User: How does this minibinder sit on its target, a cupin type-1 domain-containing protein from Nitrososphaerota?

Target: MDFLDNLKKTNILSSPVKKVKKNYFTGPIKIQEISTITRPNEHDMYHVKFLKSSRTKLHYHSGAQLLIVTKGTGSLILYKKKDHTASKFQIKITKTINLKNGDVSYIPAKTLHTHGAVKNEKIFSHIAINFYPNKNNAVKTVWFESDLKSNLFHKIS

Starting design: DDDEDTTLTPAEQRRIRELRREMAPVKARIRAARGRGNTPDQADLDELQDLTDDLYIAYAPRPPSV

Backbone model:
């Protein structure tokens, strides 16, 4: 097969919107597929819009991630587990990184974090590039949420 | 609909078994230290956390997750 005959482009502003699992986010978001069209071997790529001050829930990826801010103001918050048993834990904020249009941030693999819009931001958007942990393994994401009473986090995916 | 794949492959099943096998002695050392009234070794706590994270990754759905 001639690989070059299958090269394609897409536009991050008009790429197809994918279905979103709402249980991973605090509010409405839109995710546009990029890498499903450009078809690289080494990463997944999305254009993500956080609406109405929405954010991700707590998570990490099996590979590294780049965030490239395209609009608005957001934040990246890093965490460490504390008081952890095998399946439940509390968290401590270790760093807060403000994100504005044009900023690039690198998140190492297996780094516990949240990110999204700051309070009162109507739209925060970024490109996400999720690198495969190796050539044979697609990126996986592990999600957590706390219960309301104990403030202990548990896996939801 | 069905945008995530939660079915475990044979390779994932093998990896999970390996991880559980590696976790067992670490958990035992931690329990033994606590049973003696001692603080567990920090290296054991860190190793258990790493193995737990790898176990969660092995169970995680395949794309398209965000």
């Amino acid at each position: 097969m001639d690989f070059l005959d299958n090269l394609k482009k897409t536009n991050i502003l008009s790429s197809p919107v994918k279905k979103v699992k709402k249980n991973y986010f605090t509010g409405p978001i839109k995710i546009q597929e990029i890498s499903t069209i450009t078809r690289p071997n080494e990463h997944d790529m999305y254009h993500v819009k956080f609406l109405k001050s929405s954010r991700t829930k707590l998570h990490y990826h099996s590979g590294a991630q780049l965030l490239i801010v395209t609009k608005g103001t957001g934040s990246l918050i890093l965490y460490k587990k504390k008081d952890h048993t095998a399946s439940k834990f509390q968290i401590k904020i270790t760093k807060t990184i403000n994100l504005k249009n044009g900023d690039v941030s690198y998140i190492p693999a297996k780094t516990l974090h949240t990110h999204g819009a700051v309070k009162n931001e109507k739209i925060f958007s970024h490109i996400a590039i999720n690198f495969y942990p190796n050539k044979n393994n697609a990126v996986k994401t592990v999600w957590f949420e706390s219960d309301l009473k104990s403030n202990l986090f548990h896996k939801i995916s | 609909d069905d945008d995530e794949d939660t079915t475990l492959t044979p390779a994932e099943q093998r990896r999970i078994r390996e991880l559980r096998r590696e976790m067992a002695p670490v958990k035992a050392r931690i329990r033994a230290a606590r049973g003696r009234g001692n603080t567990p070794d920090q290296a054991d706590l860190d190793e258990l956390q790493d193995l737990t994270d790898d176990l969660y990754i092995a169970y995680a759905p395949r794309p398209p997750s965000v």

Reply: Its second helix lies against target Tyr60, Lys110 and Lys140. The acidic N-terminus meets target Lys19 and Lys21, while the C-terminal tail reaches target Phe25 and Ile31. All structures and binding outcomes here are computed, not measured.

User: What about glutamate in place of binder Asp3 and asparagine in place of Pro64?

Reply: Asp3 touches target Lys21, and Pro64 target Lys18. The variant is predicted to bind better and becomes the incumbent, the design to build on and beat. Glu3 has no steady partner, but Asn64 hydrogen-bonds to the target's Thr141 backbone, plausibly anchoring the tail.

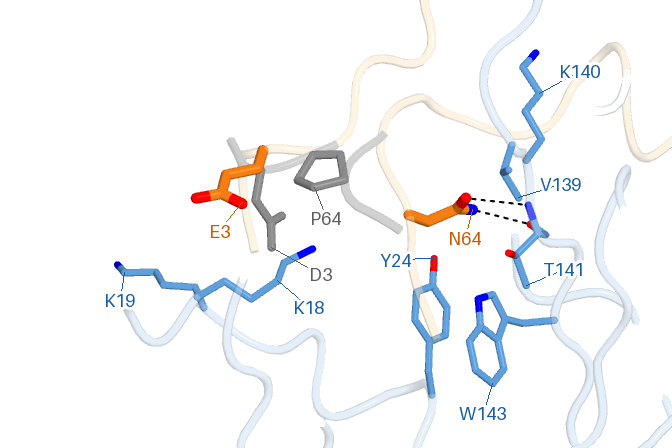
Asparagine replaces Pro64 and glutamate Asp3 (old gray, new orange), with target Lys18 and Thr141 in blue. Each close-up shows one of several predicted models, with close polar atoms joined by dashes; the text follows the consensus of the predictions, so the two can differ.

User: Leucine in place of Glu12, methionine in place of Leu45 and glutamate in place of Asp53?

Reply: Glu12 pairs with target Lys140, Leu45 grazes target His84 and Thr85, and Asp53 meets target Tyr60. The calculation strongly disfavors this variant. No reliable pose emerges, so contacts cannot explain why.

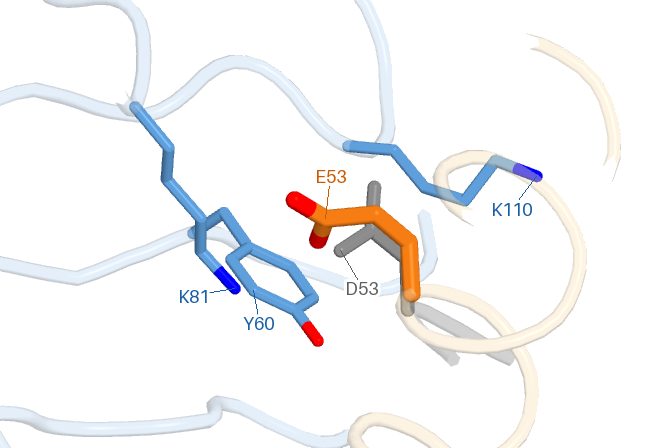
Glutamate replaces Asp53, overlaid on the earlier pose near target Tyr60, Lys81 and Lys110.

User: Proline in place of both Leu8 and Asn64?

Reply: Leu8 has no steady partner, while Asn64 holds target Thr141. Predicted binding is worse. Neither proline engages the target, and losing asparagine's hydrogen-bonding amide probably matters.

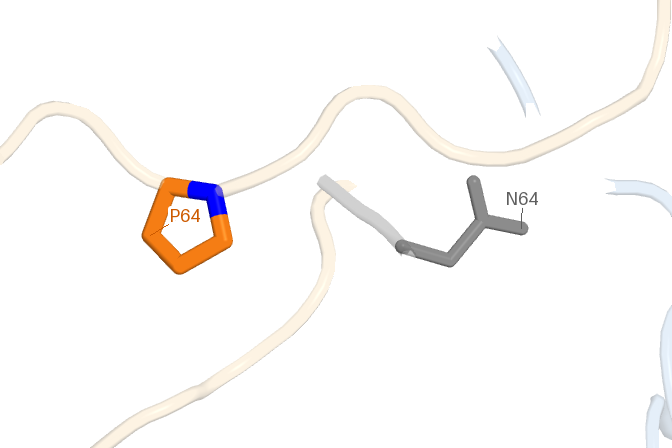
Proline replaces Asn64, with the old binder overlaid on the new pose.

User: Tryptophan in place of Asp1 and histidine in place of Asp46?

Reply: These aspartates brush target Lys19 and His84, respectively. The variant is inferior by the score. Trp1 only skims that lysine, His46 disengages, and binder Glu4 loses its packing against target Tyr24. Removing negative charge may suit this lysine-rich surface poorly.

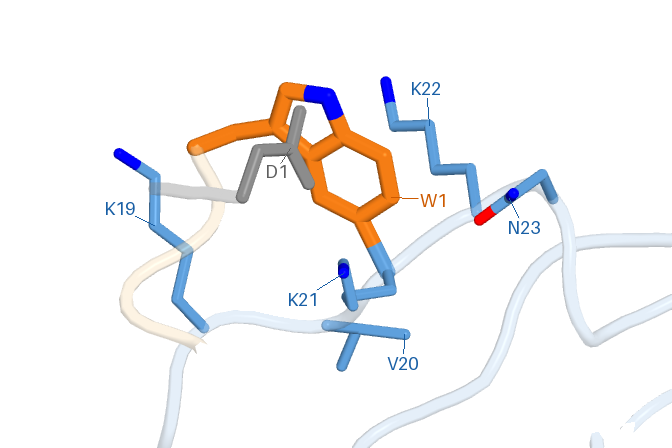
Tryptophan replaces Asp1 near target Lys19 and Lys21.

User: Glutamate in place of Asp1, leucine in place of Gln49 and isoleucine in place of Ser65?

Reply: Asp1 grazes target Lys19, Gln49 touches target Lys81 and His84, and Ser65 meets target Lys18 and Tyr46. Predicted binding is essentially unchanged, so the incumbent stays. Leu49 keeps target His84, and new contacts with target Ala86 may offset Ser65's lost hydrogen bond.

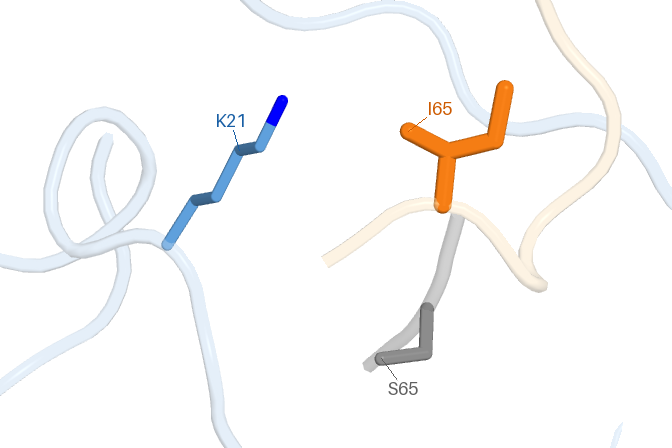
Isoleucine replaces Ser65 near target Lys21, with the old binder overlaid on the new pose.

User: Tyrosine in place of Gln49, threonine in place of Asp53 and alanine in place of Tyr59?

Reply: Gln49 lies against target Lys81 and His84, Asp53 against target Tyr60, and Tyr59 has no lasting contact. The calculation favors this variant, making it the incumbent. Tyr49 and Thr53 keep those partners, and Thr53 adds target Lys110. Its methyl group may improve the fit, though no change is isolated.

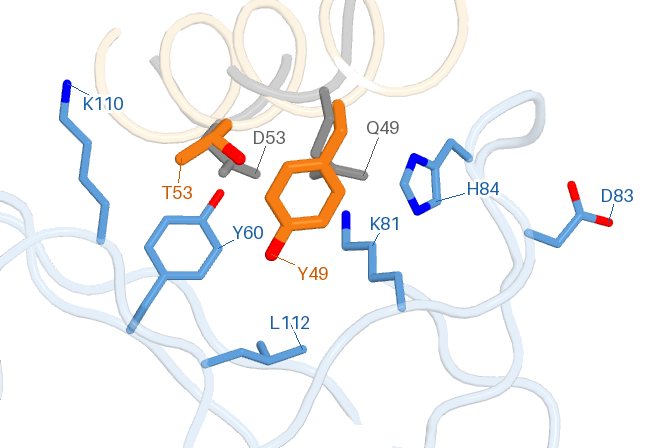
Threonine replaces Asp53 and tyrosine Gln49, near target Tyr60, His84 and Lys110.

User: Tyrosine in place of Leu45 and glycine in place of Asp54?

Reply: Leu45 contacts target His84, and Asp54 forms a salt bridge with target Lys110. These changes are predicted to impair binding. Tyr45 still meets the histidine, but glycine removes the bridge and may loosen the helix.

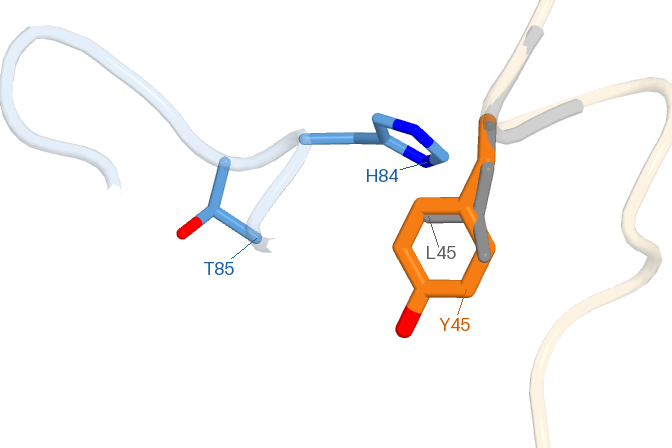
Tyrosine replaces Leu45 beside target His84 and Thr85.

User: Tyrosine in place of Leu45, now with valine in place of Tyr56?

Reply: Leu45 meets target His84, while Tyr56 rests on target Val142, Phe144 and Lys155. This is a far poorer predicted binder. Val56 reaches only target Val142, and hydrogen bonds to target Thr85 and Tyr60 disappear. The helices may sit less well, with either change responsible.

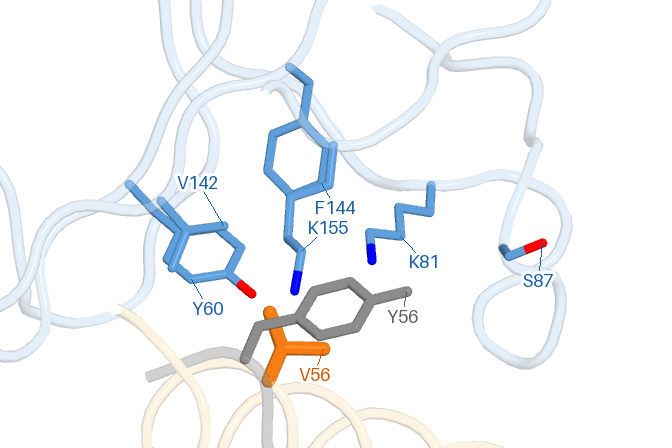
Valine replaces Tyr56 near target Val142, Phe144 and Lys155.

User: Glutamine in place of both Glu22 and Pro63?

Reply: Neither original residue steadily touches the target. The variant is superior by the score and becomes the incumbent. The glutamines also lack partners, but the tail gains hydrogen bonds to target Trp143, Thr141 and Asn130. Removing proline's rigid ring may let it settle.

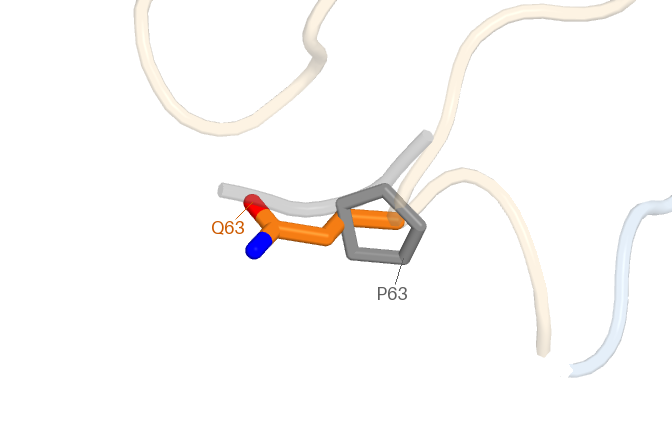
Glutamine replaces binder Pro63.

User: Tyrosine in place of Glu3, glutamine in place of Tyr49 and proline in place of Asn64?

Reply: Glu3 touches target Lys19, Tyr49 target Lys81 and His84, and Asn64 target Thr141 and Trp143. The calculation disfavors the variant. Tyr3 moves to target Lys21, Gln49 keeps only the histidine, and Pro64 meets target Tyr46. Losing Asn64's hydrogen bonds is again a likely cost.

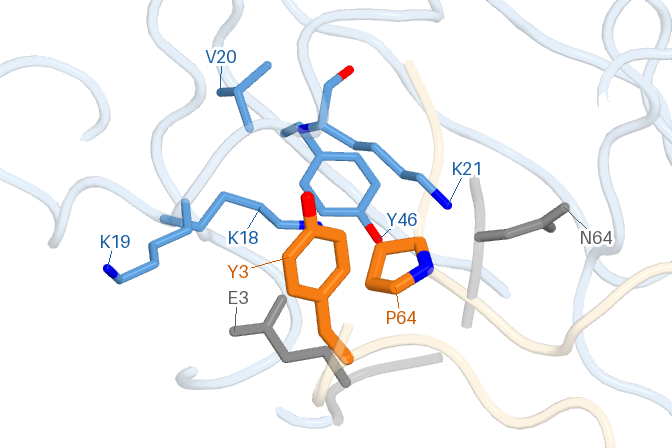
Proline replaces Asn64 and tyrosine Glu3 near target Lys21 and Tyr46, with the old binder overlaid on the new pose.

User: Aspartate in place of Glu12 and glutamate in place of Asp50?

Reply: Glu12 pairs with target Lys140, while Asp50 now has no steady partner. The variant is about level by the score and is not kept. Asp12 preserves the salt bridge, suggesting that either acid serves.

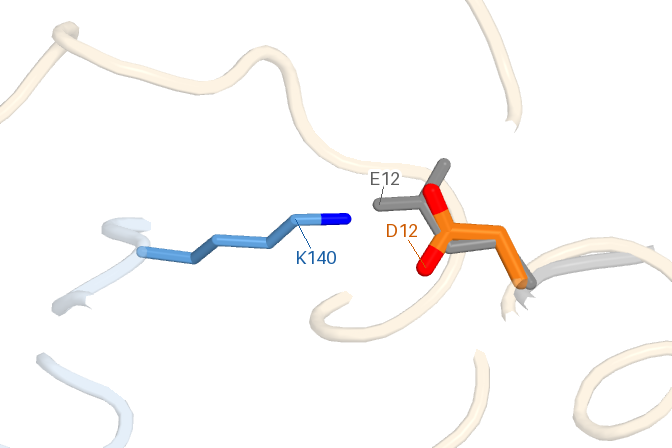
Aspartate replaces Glu12 beside target Lys140.

User: Threonine in place of Glu12, tyrosine in place of Leu48 and glycine in place of Ala60?

Reply: Glu12 and Ala60 engage target Lys140, and Leu48 touches target Thr85. The variant is predicted to bind much worse. The pose shifts, Tyr48 meets target Ala86, and the lysine loses its salt bridge and alanine's packing, any of which could contribute.

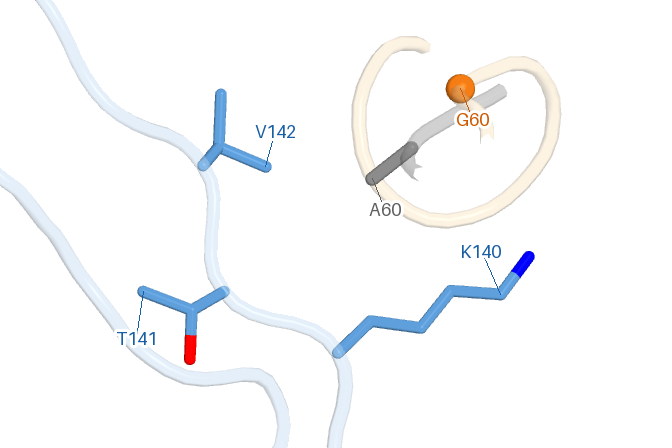
Glycine replaces Ala60 near target Lys140.

User: Tryptophan in place of both Glu3 and Asp54?

Reply: Glu3 touches target Lys19, and Asp54 pairs with target Lys110. This is a poorer predicted binder. In a shifted pose, Trp3 spreads across the target's Lys18 to Lys21, Tyr24 and Ile31, while Trp54 leans on target Lys110. Added bulk apparently cannot repay the lost salt bridge and hydrogen bonds.

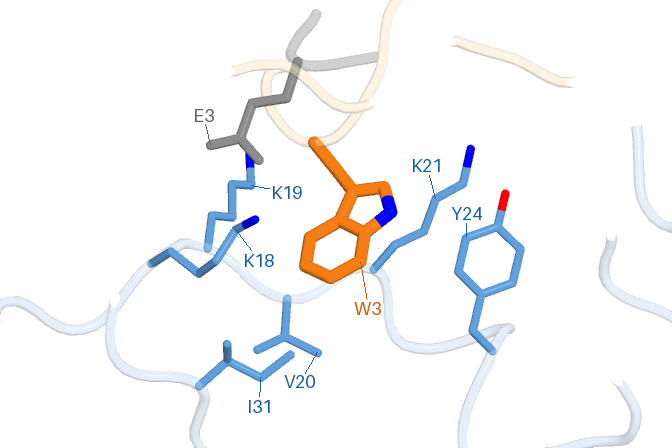
Tryptophan replaces Glu3 near target Lys19, Tyr24 and Ile31.

User: Aspartate in place of Glu12, glutamate in place of Arg20, leucine in place of Tyr49 and glycine in place of Tyr56?

Reply: Glu12 pairs with target Lys140, and Arg20 lacks a steady partner. Tyr49 touches target Lys81 and His84, and Tyr56 target Val142, Phe144 and Lys155. Together the changes are predicted to improve binding, giving a new incumbent. Asp12 keeps the bridge and Leu49 the histidine, while Gly56 hardly reaches the target. Contacts don't explain the gain, though Glu20 may improve charge complementarity.

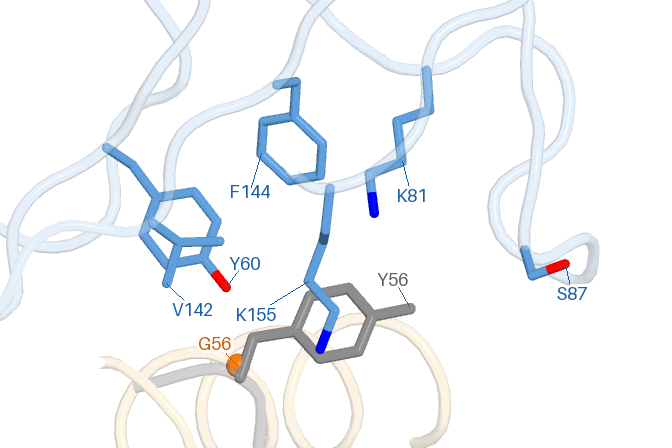
Glycine replaces Tyr56 near target Tyr60, Val142 and Phe144.

User: Glutamate in place of Asp1, lysine in place of Ile30, leucine in place of Pro61 and aspartate in place of Asn64?

Reply: Asp1 and Pro61 graze target lysines, Ile30 touches target Thr85, and Asn64 bonds to target Thr141 and Trp143. The variant is far inferior by the score. Asp64 turns to target Lys18, and the other new residues find no steady partners. Losing the Ile30 and Asn64 anchors probably contributes.

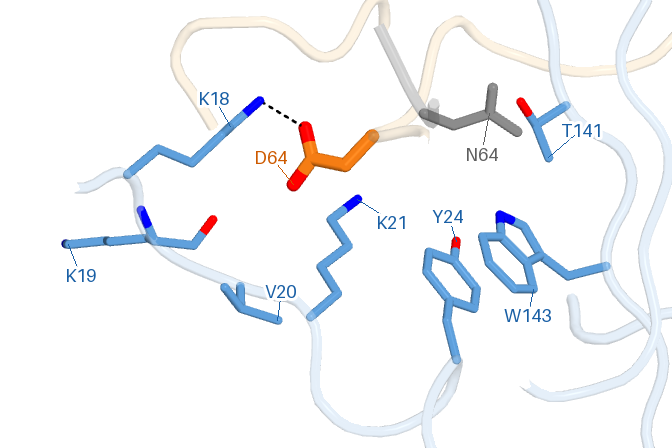
Aspartate replaces Asn64 near target Lys18, Thr141 and Trp143.

User: Glutamate in place of Asp12 and alanine in place of Ile30?

Reply: Asp12 pairs with target Lys140, and Ile30 rests on target Thr85. The variant is predicted to bind worse. Glu12 retains the bridge, so alanine's failure to reach the threonine is the likelier cause.

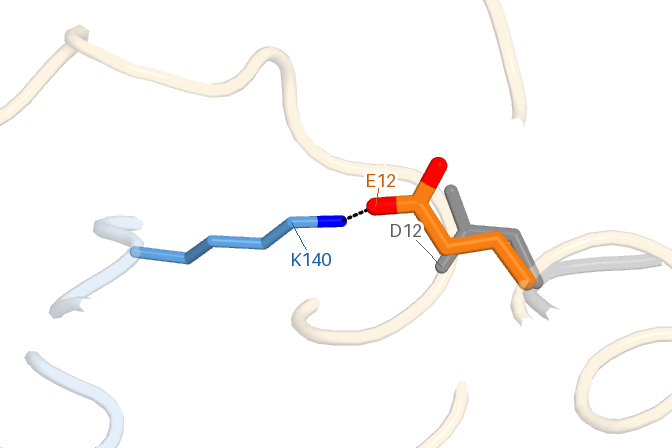
Glutamate replaces Asp12 beside target Lys140.

User: Phenylalanine in place of Leu45, valine in place of both Leu49 and Ile57, and arginine in place of Ser65?

Reply: Both leucines meet target His84. Ile57 nestles among target Tyr60, Ser62, Lys110 and Lys140, and Ser65 bonds to target Val139 and Thr141. The calculation heavily disfavors this variant. Phe45 covers target Lys81 to His84 and Val49 meets target Lys81, but Val57 loses target Tyr60 and Lys110, and Arg65 disengages. These losses, with others at target Thr85, probably outweigh the gains.

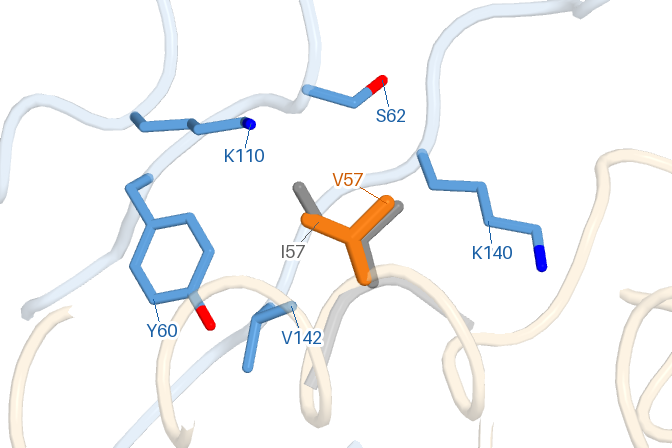
Valine replaces Ile57 among target Tyr60, Ser62, Lys110 and Lys140.

User: Proline in place of both Leu8 and Asn64, aspartate in place of Leu49 and tyrosine in place of Gln63?

Reply: Leu8 and Gln63 lack steady partners, Leu49 touches target His84, and Asn64 holds target Thr141 and Trp143. The changes are predicted to impair binding greatly. Tyr63 finds target Lys21, but Asp49 and Pro64 make only glancing contacts, likely loosening both helix and tail.

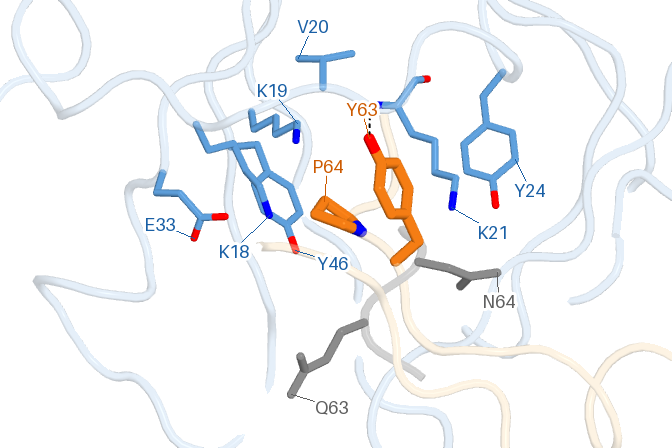
Proline replaces Asn64 and tyrosine Gln63 near target Lys18, Lys21 and Tyr46, with the old binder overlaid on the new pose.

User: Which design comes out best?

Reply: The incumbent carrying Glu3, Asp12, Glu20, Gln22, Leu49, Thr53, Gly56, Ala59, Gln63 and Asn64 is predicted to bind far better than the start, with a confidently modelled interface.

Final design: DDEEDTTLTPADQRRIRELERQMAPVKARIRAARGRGNTPDQADLDELLDLTTDLGIAAAPRQNSV

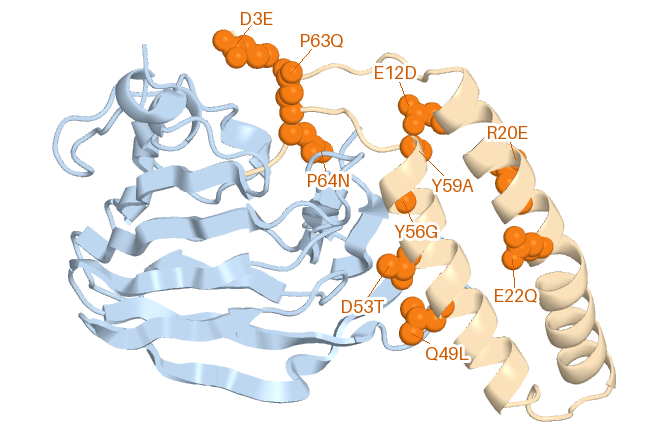
The final complex shows the target pale blue, the binder pale orange and changed side chains as orange spheres.

User: What does this target want from a binder?

Reply: The predictions favor acids at binder positions 4, 12 and 54, facing target Lys21, Lys140 and Lys110. They favor Ile57 and compact Thr53 against target Tyr60, aliphatic side chains at 30, 48 and 49 against target His84 and Thr85, and Arg34 paired with target Asp83. In the tail, small, neutral hydrogen-bonders, Asn64 and Ser65, suit target Thr141, while Val66 covers target Phe25 and Ile31. An aromatic ring at binder position 56 is dispensable.

Because the changes come in groups, individual effects remain inferences. Still, the predictions argue against proline or aspartate at 64, removing the acids at 12 or 54, shrinking Ile30 or Ile57, and adding bulky aromatics at 3, 45 or 48.